Researcher: The target is the Activator of Hsp90 ATPase homologue 1/2-like C-terminal domain-containing protein from Bacillales.

Target sequence: MDIITKMQVDVPRETVFEAFVDPEKIGGFWFSSSSERWEQGKTITLRYEEYDAELNINIERVEDNQLIAFTWGAHPITIQFEESEAGTVVTTTEKDFDTQDVKQLLGQKEGWVYMLSCLKVYLEHGVTIRAAIL

Starting nanobody, numbered sequentially along the chain: EVQLVESGGGLVQPGGSLRLSCAASGRTDSIDTMGWFRQAPGKGRELVASIDTGGGSTYYPDSVEGRFTISRDNAKRMVYLQMNSLRAEDTAVYYCAAVEPLNPVKFKRYWGQGTQVTVSS

Predicted structure:
């Protein structure tokens, strides 16, 4: 089962895509920092200061202004950016979940909805509401 | 779920030593970082040591650096805190903690029940 979460963000697609890949911007809505621009084939070091956590991800695929793909543990992840009349629809997909663990599914979905909500406020209003959920 | 069980607390004199132990059980394969926090009466919990699951990276705040050492035994799923040169201000309940990065947007922290360390003459 795949966890698919969508959010309408009322800014151009290029602006939304850049918020994810740019180390100067991602701390406004998601991880505290990333080591460098997210590019295909690179290993990116992520910090989440609220948890005192540092993790590496390998960026598997990037299509400029359209798609970012990487894997987290056993789960492939994509972030897709589609133009809409009012701006951009961002779609996150986290793949390969067991449907019997409903508590896990709900927790993962909660996290994606929260991050995308932080993104929307950050880009549309210039306000950072990002914090650790727990 | 992950369960953490601390042991090794007790009463010691200033300048003494204690070794705390934390046994981790359950679904521990996805734990990224383990560590020790302490909470003195009337204060919040503060981090005193952390170690990543690869065993290479450790962190200590200035208040305990040089006196406390965190270590791990992967085969036994154990984390230890060696506390040397103990002072009265080290008196606290000590908690083992673990961080599970469930996905890029959902991290979970687990706590043990705590073990009391009292440093007094």

Modeller: All structures and binding effects here are computed, with nothing measured experimentally.

Researcher: The first step is F107L, in the binder's CDR3. What does the phenylalanine touch, and how does leucine fare?

Modeller: The starting design has no reliable placement on the target, so F107 has no contacts to name. The mutation is predicted to be deleterious. With the ring traded for a smaller aliphatic group, the placement stays uncertain.

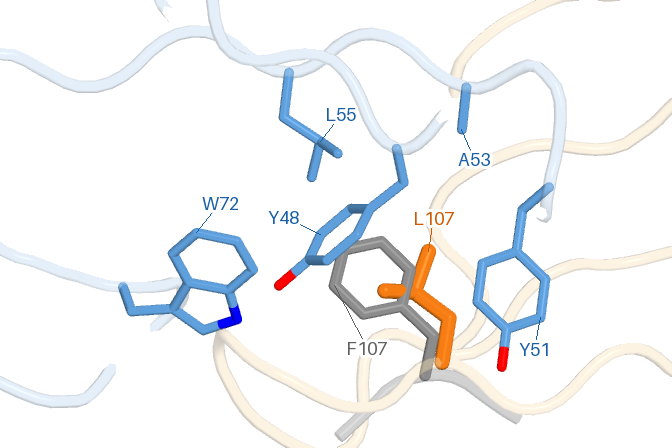
F107L, with the old side chain in gray, the new in orange, and target residues Y48, Y51, A53, L55 and W72 in blue. Here and below, any dashes link polar atoms that lie close in one sampled model; the discussion ignores those that don't recur across predictions.

Researcher: What about P101Q with V105L, in the same loop of the starting design?

Modeller: That pair is predicted to be deleterious too. It frees the backbone from a proline ring and enlarges a hydrophobic side chain, but no dependable pose emerges, and neither mutation can be singled out.

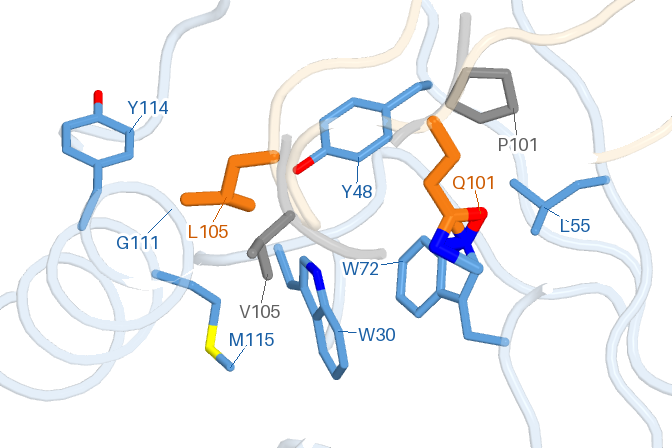
P101Q and V105L, with target residues including W30, Y48, W72 and Y114.

Researcher: And F107Y, which adds a hydroxyl to the ring?

Modeller: The prediction is again deleterious relative to the start. The binder still has no settled position, so contacts cannot say why.

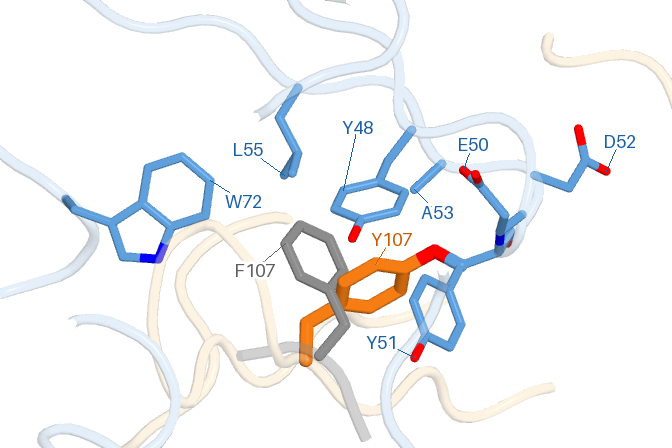
F107Y, with target residues including Y48, Y51, A53 and W72.

Researcher: Next come P104R and K106F together, both in CDR3.

Modeller: They are predicted to be deleterious. The positive charge moves along the loop, a proline goes and an aromatic ring arrives, without producing a trustworthy complex.

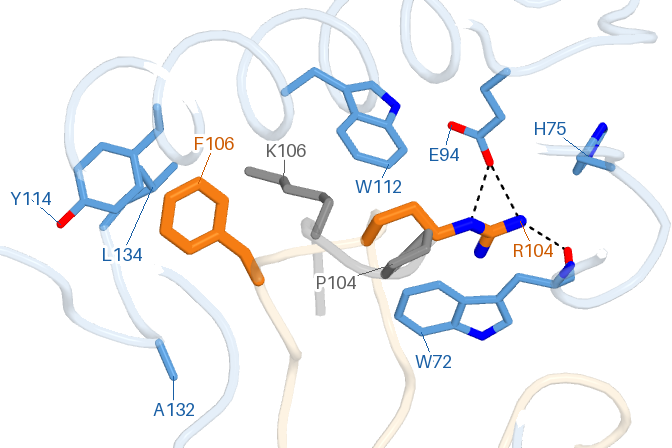
P104R and K106F, with target residues including W72, E94, W112 and Y114.

Researcher: What does V99W do, near the start of CDR3?

Modeller: It is predicted to be neutral, despite the much larger side chain. The pose remains unresolved, and the starting design is still the running best.

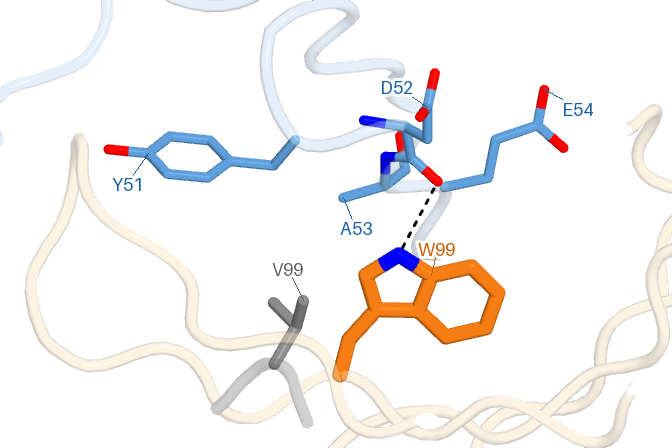
V99W, with target residues Y51, D52, A53 and E54.

Researcher: How about D32N in CDR1 with F107K in CDR3?

Modeller: This step is predicted to be deleterious. Both mutations shift the binder's charge toward positive, but without a credible pose I cannot tie that to the result.

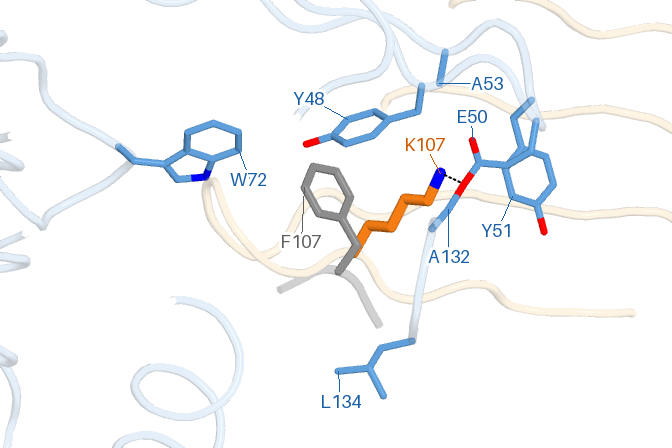
F107K, with target residues including Y48, E50, Y51 and W72.

Researcher: Then R109T, toward the end of CDR3, where the arginine likewise has no assignable partners?

Modeller: It is predicted to be strongly beneficial and becomes the running best. The binder now takes a definite pose, with its T109 hydrogen bonding to the backbone of target Y51 and D52. A short hydroxyl side chain may suit a close approach to that backbone, where a long, charged arginine would be hard to accommodate.

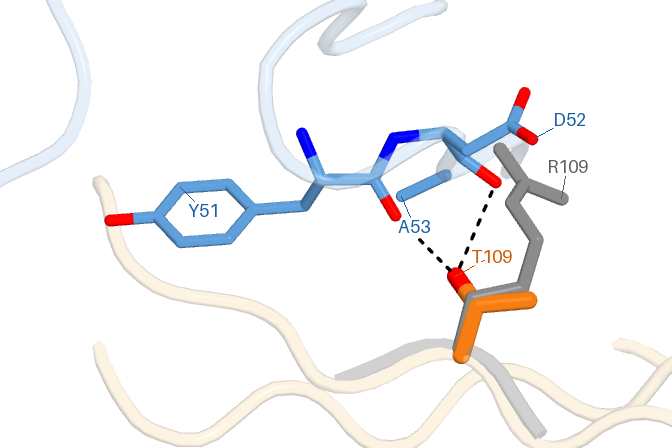
R109T beside target Y51, D52 and A53, with the old binder laid onto the new pose.

Researcher: On that design, what happens with Y59F in CDR2 and P104T in CDR3?

Modeller: Binder Y59 only grazes target T45. Binder P104 rests against target W72, Q108, G111 and W112, while its backbone hydrogen bonds to W30. The pair is predicted to be deleterious and is dropped. The new phenylalanine lies against target T45. The threonine keeps the W30 bond and W112 contact and bonds to the G111 backbone, but no longer packs against W72 or Q108. That loss may matter, though so may the missing tyrosine hydroxyl.

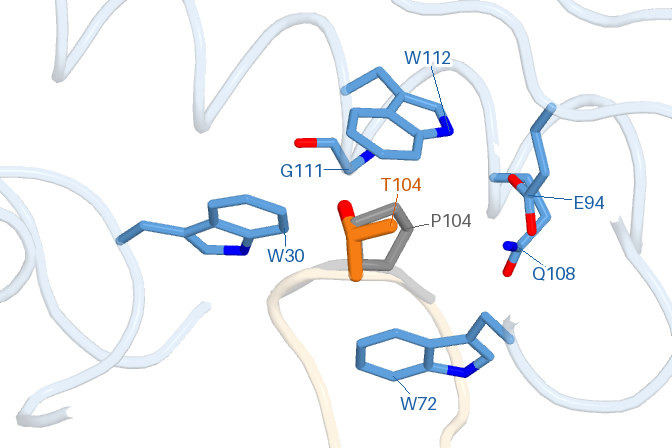
P104T, with target residues including W30, W72, Q108, G111 and W112.

Researcher: What about S57G in CDR2 with T109Q?

Modeller: Binder S57 touches target T43 and hydrogen bonds to target N58, while binder T109 holds the backbone of target Y51 and D52. Replacing both is predicted to be strongly deleterious. The defined pose disappears. Glutamine may be too long for the threonine's role, as arginine seemed to be, but glycine also removes the serine's hydroxyl and loosens CDR2.

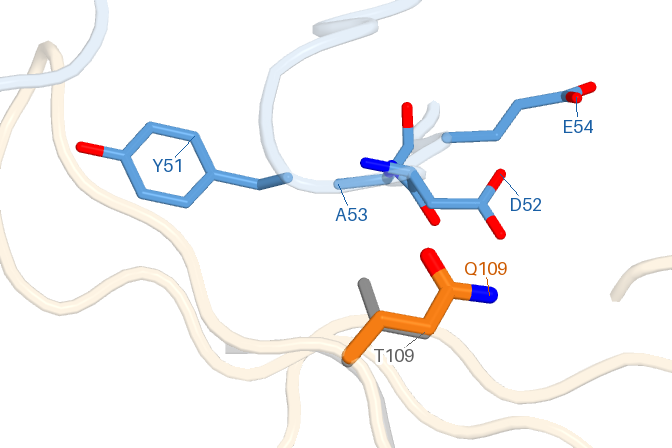
T109Q, with target residues Y51, D52, A53 and E54.

Researcher: And P101E with T109F?

Modeller: Binder P101 brushes target L55 and W72, and T109 makes the same backbone bonds. Here too the prediction is strongly deleterious, and no reliable placement survives. Phenylalanine has no hydroxyl to offer, and glutamate would bring a charge to a hydrophobic patch. Either could be responsible.

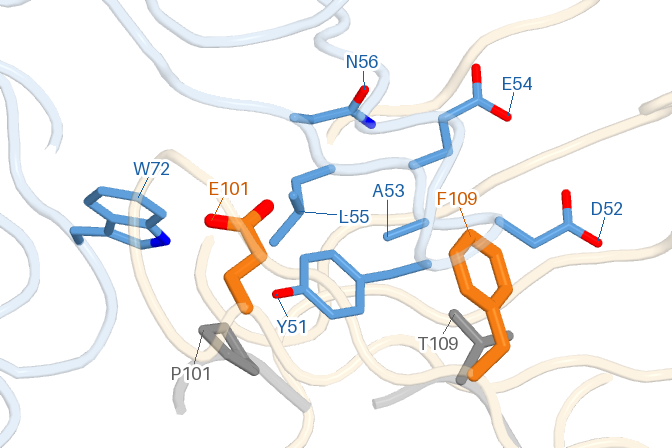
P101E and T109F, laid onto the earlier design's pose, with target residues including Y51, D52, L55 and W72.

Researcher: How does G54A in CDR2 compare with the running best?

Modeller: The glycine has no lasting contact with the target, and the mutation is predicted to be neutral. Alanine makes none either, which probably explains the indifference. It is not carried forward.

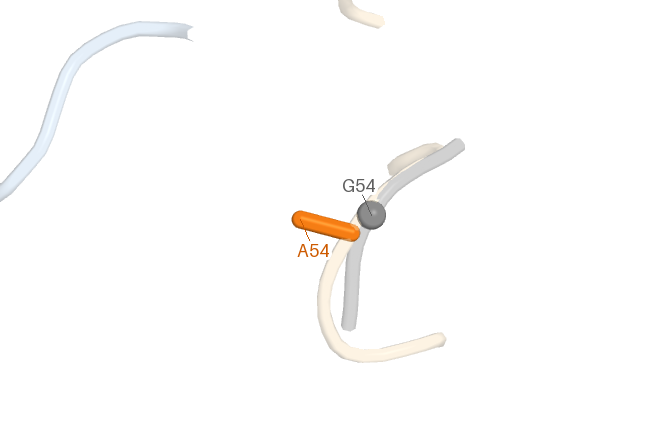
G54A, with no target residue close enough to be drawn.

Researcher: What about T33Y, in CDR1?

Modeller: Binder T33 sits against target L55. Tyrosine is predicted to be strongly deleterious in this design, leaving the pose undetermined. Perhaps the large ring cannot fit among the surrounding residues as they stand. The running best still carries only R109T.

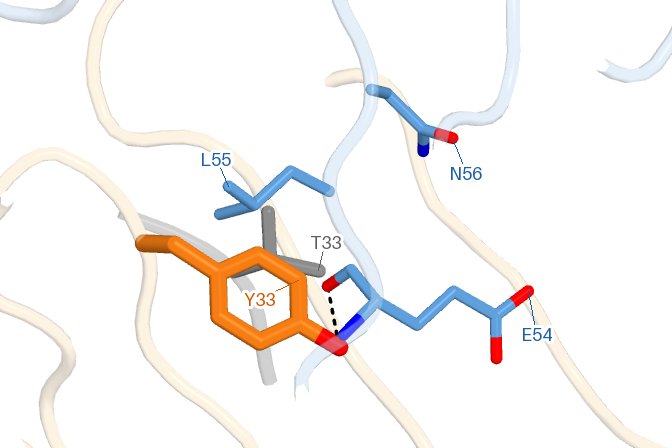
T33Y, with target residues E54, L55 and N56.

Researcher: Next are V99L and P101I, in CDR3.

Modeller: Binder V99 contacts target A53 and L55, while P101 only just reaches L55 and W72. Together the mutations are predicted to be beneficial, and both join the running best. The leucine lies against target L55 and the isoleucine against W72, so larger aliphatic groups may cover this hydrophobic patch better, though their shares cannot be separated.

The wider interface shifts as well. Binder D32 now meets target G73, and binder Y59 meets target T43 and N56. Binder L47 leaves target E54, and binder F107 leaves target L55 and W72.

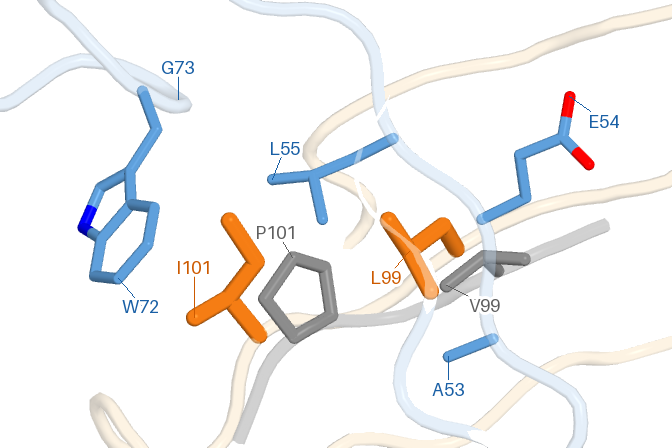
V99L and P101I, with target residues including A53, L55, W72 and G73.

Researcher: What does T33Y do on this background?

Modeller: Here binder T33 has no persistent target contact. This time the mutation is predicted to be beneficial, and it is kept. The tyrosine packs against target L55 and W72 and hydrogen bonds to the N56 backbone, while binder L99 picks up target A53. Only V99L and P101I distinguish this from the earlier attempt, so the rearrangement they bring plausibly makes room for the ring. A mutation rejected once can deserve another try after the interface changes.

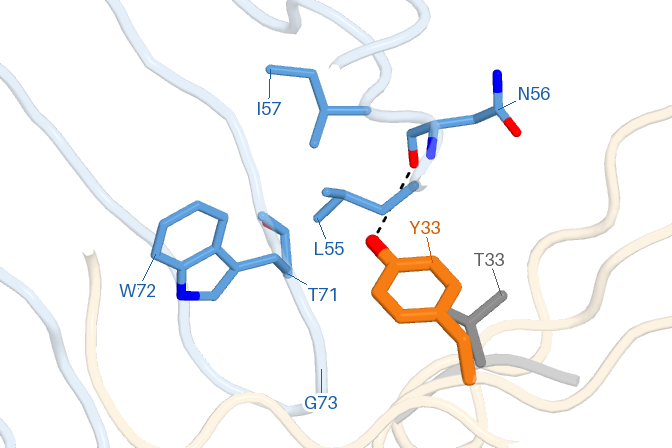
T33Y, with target residues including L55, N56, W72 and G73.

Researcher: And D52N in the binder's CDR2, together with P104S?

Modeller: Binder D52 skims target W72 and G73. Binder P104 still lies against target W72, Q108, G111 and W112, with its backbone bonded to W30. The step is predicted to be beneficial and gives the new running best.

The asparagine touches target G73 and hydrogen bonds to its backbone. The serine retains the W30 bond and the W72 and W112 packing, and adds bonds to the backbone of G111 and W112. Hydrogen bonds also appear from binder S50 to target N56, and from the binder's L102 backbone to target Q108.

Asparagine and serine can donate hydrogen bonds, unlike charged aspartate or proline, which may suit exposed backbone here. Serine also keeps the W72 packing that threonine lost. Neither mutation is tried alone, however, so the credit belongs to the pair.

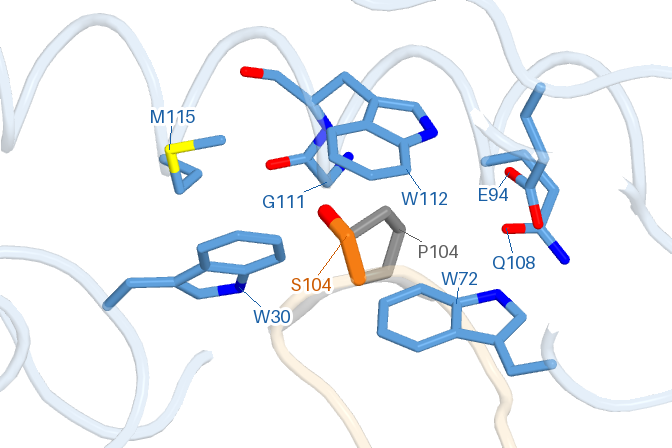
P104S, with target residues including W30, W72, G111 and W112.

Researcher: What about T53A in CDR2 with L102I in CDR3?

Modeller: Binder T53 has no stable target partner, and L102 bonds to target Q108 through its backbone. The combination is predicted to be deleterious and is set aside. The alanine stays out of contact and the isoleucine keeps the bond. However, binder Y33 loses target L55, W72 and N56, bonding to the G73 backbone instead. The harm may be indirect, with altered loop shape displacing the tyrosine.

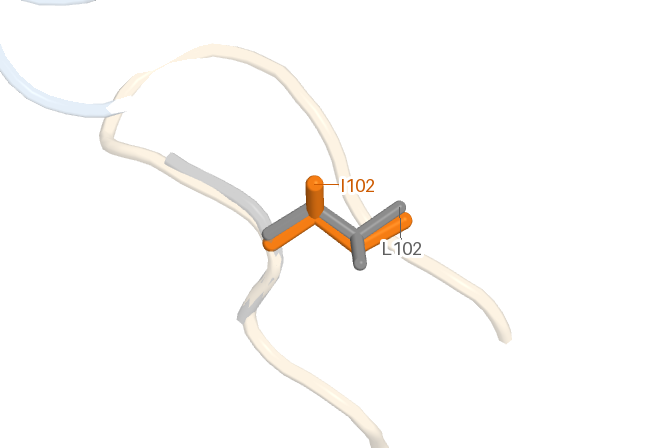
L102I, with no target residue near enough to be drawn.

Researcher: And N103Q, which lengthens a CDR3 side chain by one methylene?

Modeller: Binder N103 hydrogen bonds to the backbone of target G107 and nestles against Q108 and G111. Glutamine is predicted to be strongly deleterious. It touches target G107, bonds to E110, and bonds through its own backbone to Q108, but the G107 hydrogen bond is gone. Binder N52 also loses its bond to target G73, L102 its bond to Q108, and L99 its contact with L55. The longer amide probably pushes the loop out of register.

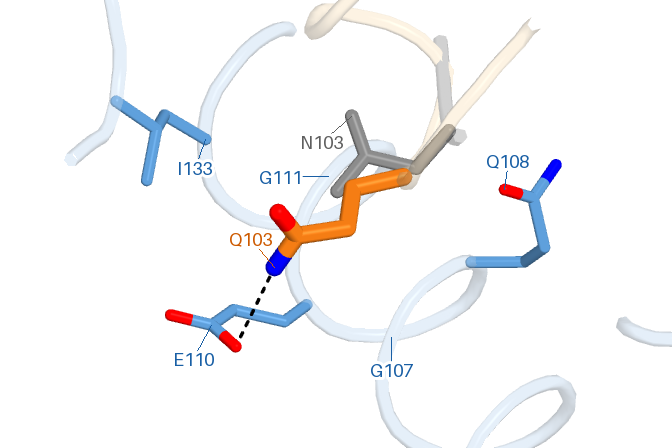
N103Q, with target residues G107, Q108, E110, G111 and I133.

Researcher: Which design is best overall?

Modeller: The one carrying T33Y, D52N, V99L, P101I, P104S and R109T. Together they are predicted to be strongly beneficial relative to the start, and the modelled interface is confident.

Final sequence: EVQLVESGGGLVQPGGSLRLSCAASGRTDSIDYMGWFRQAPGKGRELVASINTGGGSTYYPDSVEGRFTISRDNAKRMVYLQMNSLRAEDTAVYYCAALEILNSVKFKTYWGQGTQVTVSS

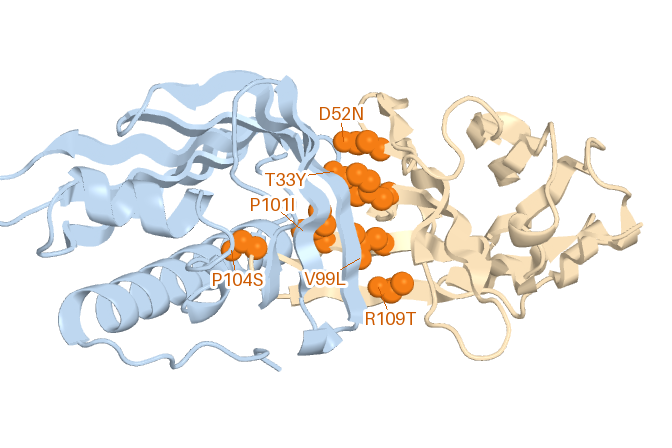
The whole final complex, with the target in pale blue, the binder in pale orange and side chains that differ from the start as orange spheres.

Researcher: So what does this target want from a binder?

Modeller: The predictions favor hydrophobic cover over target L55 and W72, from aliphatic side chains at binder positions 99 and 101 and, once those are present, tyrosine at 33. They also favor short polar side chains that reach the target's backbone: binder T109 to target D52, N52 to G73, N103 to G107, and S104 to G111 and W112.

Unchanged residues carry much of the rest. Binder V105 fits among target Y48, G111, Y114, M115 and I133. Binder K106 lies along target Y51 and I133, and the aromatic F107 meets target F31, Y48, Y51 and A53. From CDR2, binder S50 and Y59 engage target N56.

The predictions argue against lengthening binder position 103, restoring arginine at 109, or adding tyrosine at 33 without the changes at 99 and 101. Other large residues at 109, a charge at 101, and changes at 53 and 102 also look unfavorable, although that evidence comes only from paired mutations.